The starting design is a 64-residue minibinder that lays its second strand alongside a strand of a bacterial cupin type-2 domain-containing protein and rests its first helix against a target helix. All structures and outcomes here are computed predictions, not assay measurements.

Target: MTSPTLESFTAQSLDEGFDEIIVREWTADLKLDTHTHPFDVSAYVARGEYWLTLGEEVKHLQAGDFFRLARDVPHAELYGSEGATVWVARAN

Starting design: MEEEPERPILEARLETEDGKVYILRFESEDSDLEELREAFLRMIDVIVKRKGAPRVSEIYLKIY

Computed backbone of the complex, before any changes:
Amino acid sequence: MTSPTLESFTAQSLDEGFDEIIVREWTADLKLDTHTHPFDVSAYVARGEYWLTLGEEVKHLQAGDFFRLARDVPHAELYGSEGATVWVARAN
Amino acid sequence: MEEEPERPILEARLETEDGKVYILRFESEDSDLEELREAFLRMIDVIVKRKGAPRVSEIYLKIY
Repeated sequence: MTSPTLESFTAQSLDEGFDEIIVREWTADLKLDTHTHPFDVSAYVARGEYWLTLGEEVKHLQAGDFFRLARDVPHAELYGSEGATVWVARAN
Repeated sequence: MEEEPERPILEARLETEDGKVYILRFESEDSDLEELREAFLRMIDVIVKRKGAPRVSEIYLKIY
């Protein structure tokens, strides 16, 4: 499976109704306690890795991985030792 | 998603004729500003072409 470009990620996200596109840079070893947000997220990890905690499940997300997270779903995050670059689309 | 980190941001706000606002934001860590700028401009073009955003209502750069 061919990895997306930022352009293709953005185009597809816009076509799916997302209205905010963010290229996020996360610092090494950042730990985010459980929180929610009032928008849907579709994301692609372009560099690095992090661990996403969803209730009792922990998902390891690394470069090449996609994930989606509905609004108001509690989650926590831990970023790897080299940080991460994540392309994020939000539907507000 | 998490609180804002303290780092440079390029942000564009694009408004279509029907009043819909699209936001493009790039965060920088220590990246080459030239490379970041090129990607940012390409992505504005993607939004304009896809959503008929005739106006970029705001572009700014925040530098630390």

Binder residues Ile23, Arg25 and Glu27 form backbone hydrogen bonds along target Asp19, Ile21 and Val23. The binder helix covers the target from Leu6 to Leu14, flanked by salt bridges from binder Arg42 and Arg50 to target Glu7 and Asp15. Each mutant is made from the incumbent, the best binder design so far.

## K20Y

The K20Y mutant is predicted to bind far less strongly than the incumbent. Binder Lys20 forms a salt bridge with target Asp19, which neutral tyrosine cannot replace. That loss may matter, though the mutant has no reliable placement to inspect.

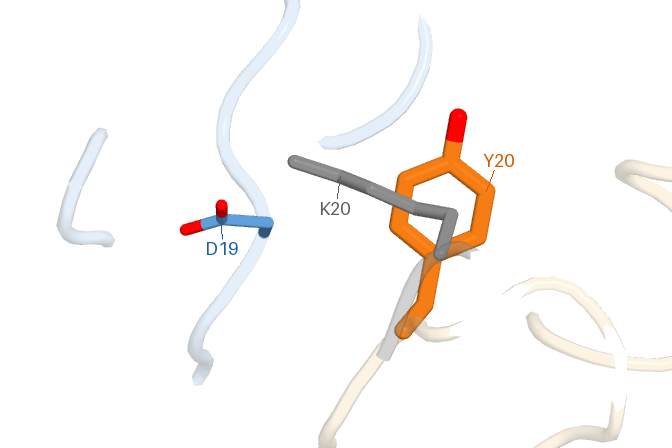
K20Y overlaid on the earlier pose near target Asp19, with the old side chain gray, the new one orange and target residues blue. Only one of the repeated predictions is pictured each time, with dashes for its possible hydrogen bonds; the text follows the consensus of the predictions, so the two can differ.

## Y22H

Y22H versus the incumbent in predicted binding: advantage to the incumbent. Binder Tyr22 lies against target Leu14 and Asp19. The mutant's pose is uncertain, but the smaller, more polar histidine probably covers that patch less well.

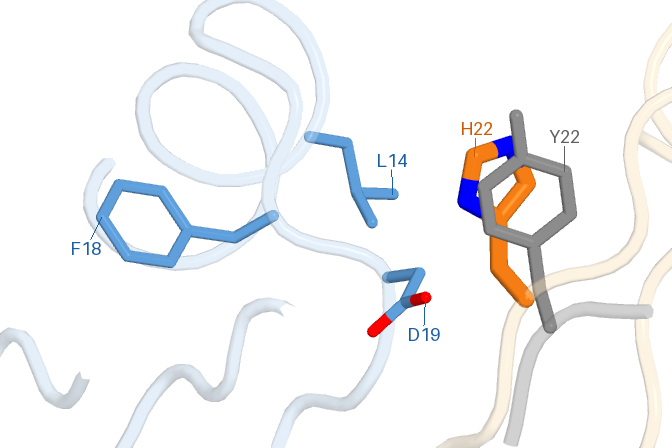
Y22H with target Leu14, Phe18 and Asp19.

## L24K

For L24K, predicted affinity declines sharply. Binder Leu24 makes a hydrophobic contact with target Ile21, and the mutant finds no convincing pose. Burying a charge there is the likely cost.

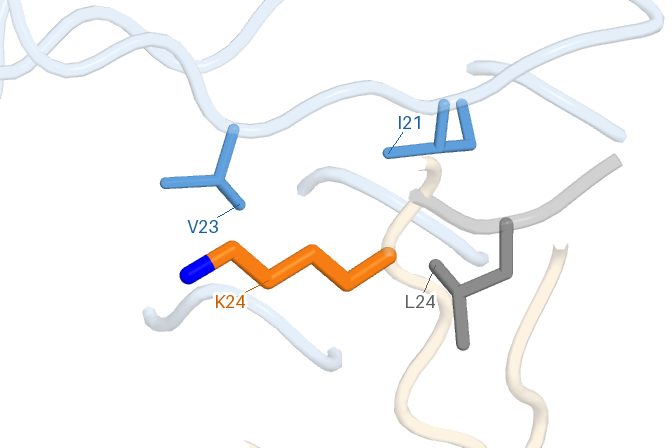
L24K with target Ile21 and Val23.

## E2K, R7Q, E27Q

The E2K/R7Q/E27Q mutant is expected to bind about as strongly as the incumbent, which stays. Binder position 2 loses only glancing contacts, and position 7 loses its hydrogen bond to the target Glu25 backbone. Binder Gln27 replaces a salt bridge to target Arg24 with a hydrogen bond and adds contacts with target Ile22 and Glu25, perhaps offsetting the losses.

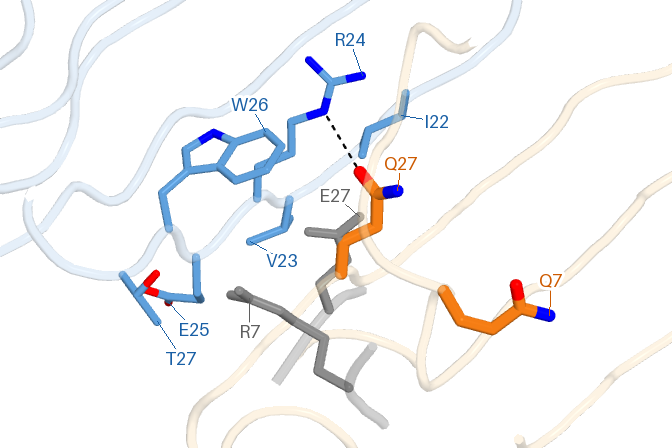
E27Q and R7Q with target Ile22 through Thr27.

## R7V, Y22A, M43I

R7V/Y22A/M43I against the incumbent: computed binding favors the incumbent. The mutant cannot be placed reliably. Alanine removes the ring covering target Leu14, a plausible cause, but no mutation is isolated here.

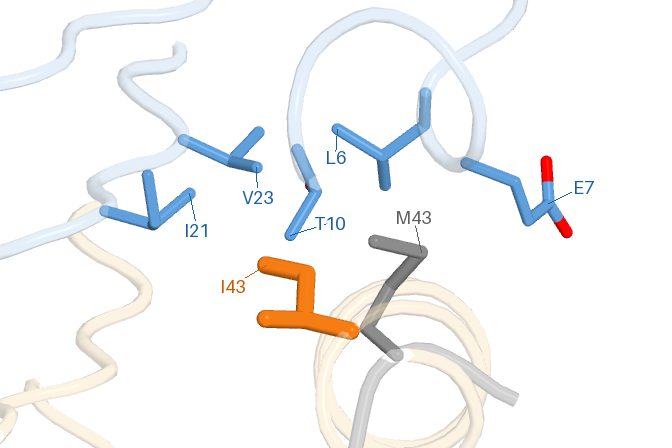
M43I with target Leu6, Glu7 and Thr10.

## R25P, F26Y, E27F

With R25P/F26Y/E27F, modelled affinity falls steeply, and no dependable pose emerges. Proline lacks the backbone NH that binder Arg25 offers for strand pairing. The other mutations add a hydroxyl near target Leu6 and Val23 and remove the charge paired with target Arg24, so each could contribute.

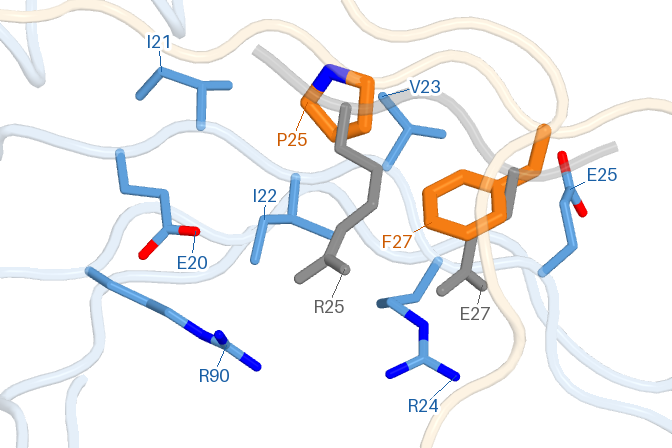
R25P and E27F with target Glu20 through Glu25 and Arg90.

## M43I, V46L

The M43I/V46L mutant is predicted to bind more strongly than the incumbent and replaces it. Binder Ile43 keeps methionine's contacts with target Leu6, Glu7 and Thr10, while binder Leu46 reaches target Thr10 in addition to Glu7 and Ala11. Together they probably fill the space between the helices better.

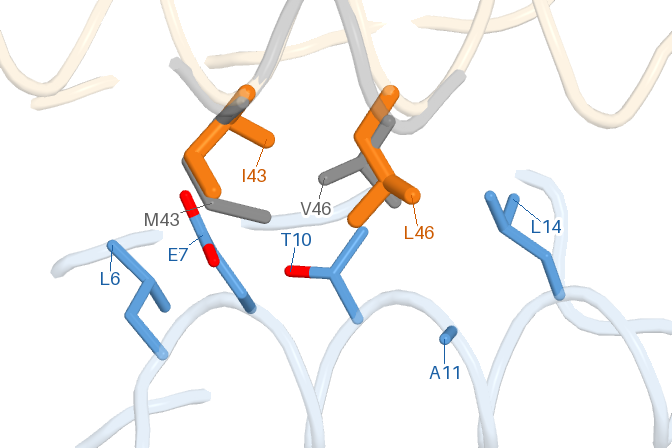
M43I and V46L with target Leu6, Glu7, Thr10 and Ala11.

## V21I

V21I versus the incumbent in predicted binding: a tie, so valine stays. Either side chain only grazes target Asp19, apparently leaving the extra carbon little to do.

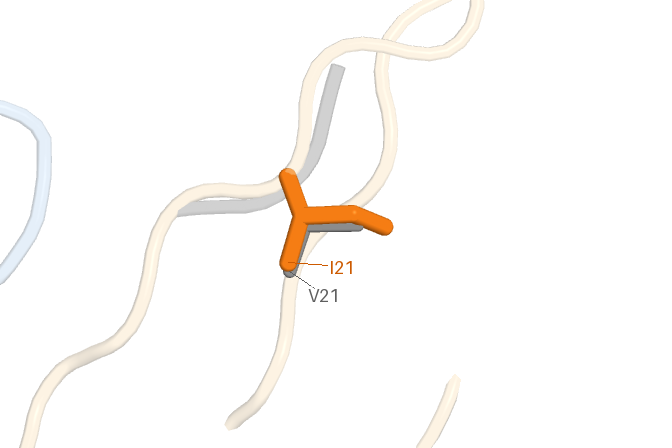
V21I, with no target residue near enough to draw.

## E3L, R7E, R25T

For E3L/R7E/R25T, computed affinity declines. Binder Leu3 gains contact with target Leu32, but position 7 lets go of target Glu25 and Trp26. Binder Thr25 keeps the strand pairing while losing the salt bridge to target Glu20. The combined losses seem to outweigh the gain.

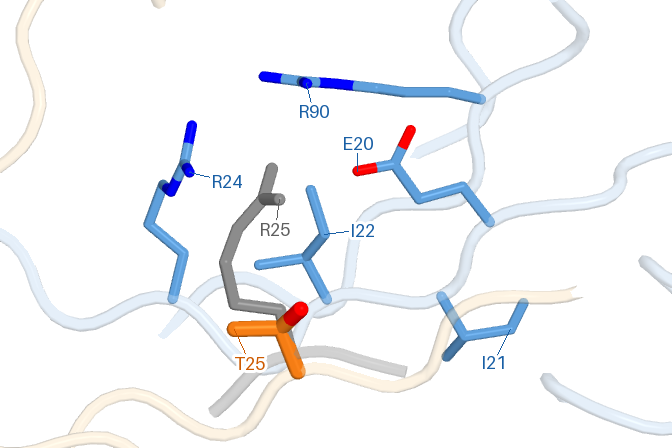
R25T with target Glu20, Ile22, Arg24 and Arg90.

## R25M

The R25M mutant is expected to bind less strongly than the incumbent. Methionine preserves the backbone bonds and the contact with target Ile22, but gives up the salt bridge to target Glu20. Its flexible, unbranched chain may offer too little in return.

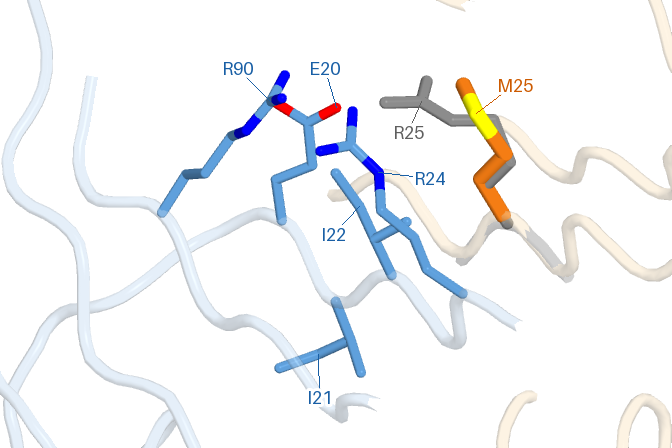
R25M with target Glu20, Ile22, Arg24 and Arg90.

## R25T, S28R, E29K

R25T/S28R/E29K versus the incumbent in predicted binding: advantage to the mutant, which is carried forward. Binder Thr25 loses the bridge to target Glu20 but removes a positive charge near target Arg24 and Arg90, and its β-branched shape suits a strand. Binder Arg28 loses serine's hydrogen bond to target Glu25, and position 29 leaves target Thr27. The pose shifts, bringing binder Glu27 against target Glu25. Since R25T also appears in a losing mutant, the credit belongs to the combination.

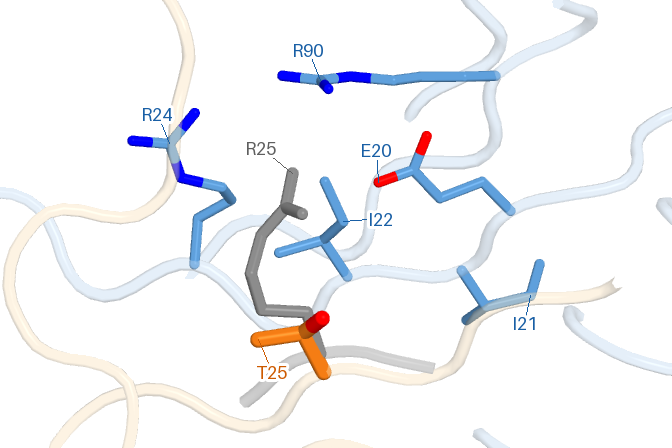
R25T with target Glu20, Ile21, Ile22, Arg24 and Arg90.

## I63V

For I63V, predicted affinity improves, and the mutation is kept. Neither side chain, on the binder's third strand, holds a contact with the target. Elsewhere, binder Lys29 gains a salt bridge to target Glu25 and binder Lys51 loses its hydrogen bond to the target Leu14 backbone. The effect is presumably indirect.

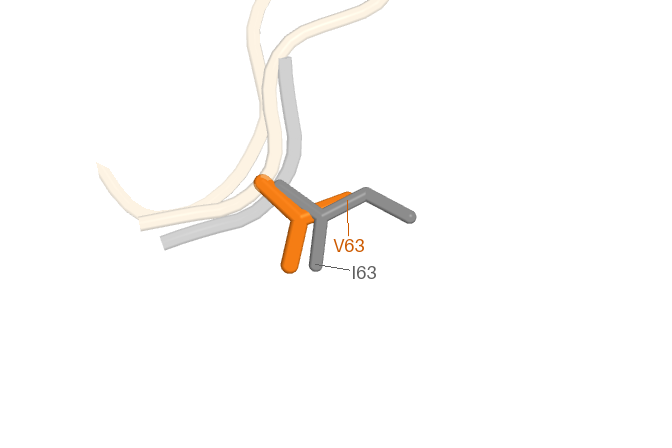
I63V, with no target residue near enough to draw.

## E4M, T25L

The E4M/T25L mutant is modelled as binding far less strongly than the incumbent. Binder position 4 remains peripheral and Leu25 keeps threonine's contacts, but the bridge from binder Lys29 to target Glu25 disappears. Leucine may support the strand less well, though the contacts do not explain so large a drop.

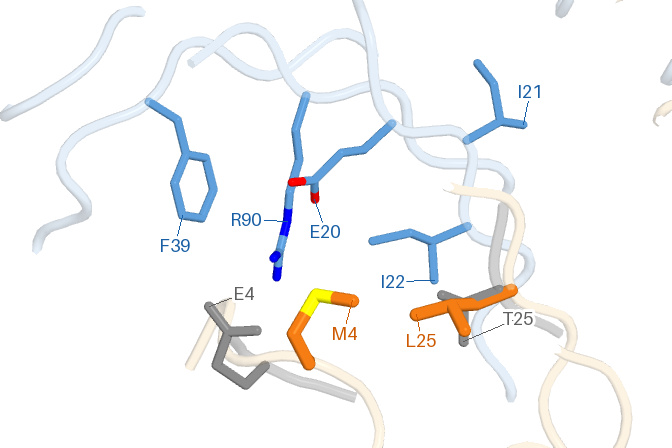
T25L and E4M with target Glu20, Ile22, Phe39 and Arg90.

## A39E

A39E against the incumbent: computed binding favors the incumbent. Binder Ala39 has no lasting target contact. Glutamate reaches target Leu6 but sits near target Glu7, and repulsion probably outweighs the added packing.

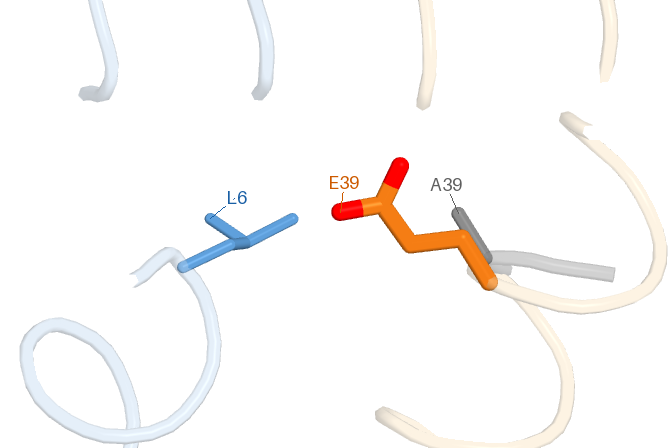
A39E with target Leu6.

## V21I, F26I, R50K

With V21I/F26I/R50K, expected affinity drops sharply. Binder Ile26 still touches target Val23 but, unlike phenylalanine, misses Leu6. Binder Lys50 keeps the bridge to target Asp15 and meets target Leu14, which binder Ile47 leaves, and the binder's Lys29 bridge is lost. V21I alone made little difference earlier, so suspicion falls on the other mutations, especially the lost ring.

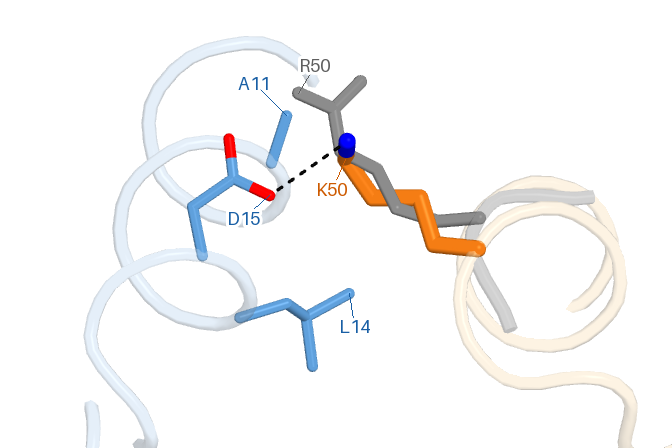
R50K with target Ala11, Leu14 and Asp15.

## F26I, D30N, L36T

The F26I/D30N/L36T mutant is predicted to bind far less strongly than the incumbent. Binder Ile26 again misses target Leu6, and the binder's Lys29 bridge again breaks. Binder positions 30 and 36 have no persistent target contact before or after. F26I is the shared suspect, although threonine could also weaken the binder helix.

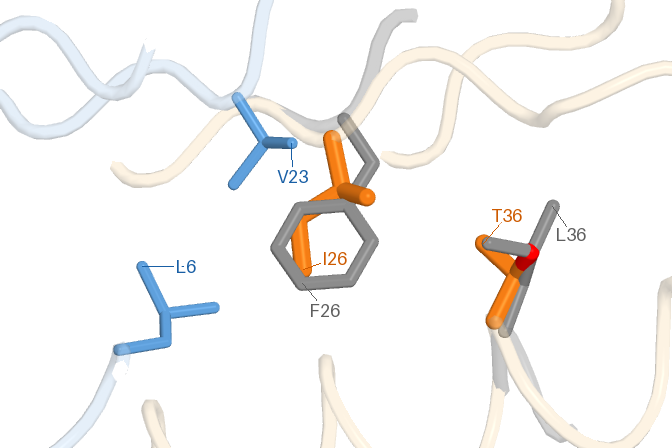
F26I and L36T with target Leu6 and Val23.

## The resulting design

The best design carries R25T, S28R, E29K, M43I, V46L and I63V. It has a confidently modelled interface and is predicted to bind far better than the start.

Final design: MEEEPERPILEARLETEDGKVYILTFERKDSDLEELREAFLRIIDLIVKRKGAPRVSEIYLKVY

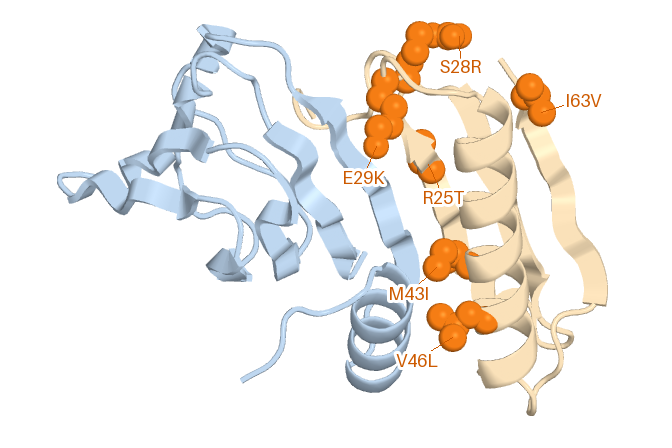
The final complex, with the target pale blue, the binder pale orange and side chains that differ from the start as orange spheres.

## What this target wants

The predictions favor a binder strand whose positions 23, 25 and 27 pair with the target backbone from Asp19 to Val23. Along it, they favor large aromatics at binder positions 22 and 26, covering target Leu14 and Leu6, and a hydrophobic residue at 24 against target Ile21. Binder Thr25 does well when accompanied by Arg28 and Lys29.

On the binder helix, branched hydrophobic residues at 43, 46 and 47 suit the target helix. Around this core, binder Glu27, Lys29, Arg42 and Arg50 complement target Arg24, Glu25, Glu7 and Asp15, respectively. Binder Lys20 is preferred to tyrosine, and Val63 helps from outside the interface.

The predictions argue against a charge at binder position 24, an acid at 39, smaller side chains at 22 or 26, and methionine at 25. Proline and leucine at 25 also look unfavorable, though each appears only alongside other mutations.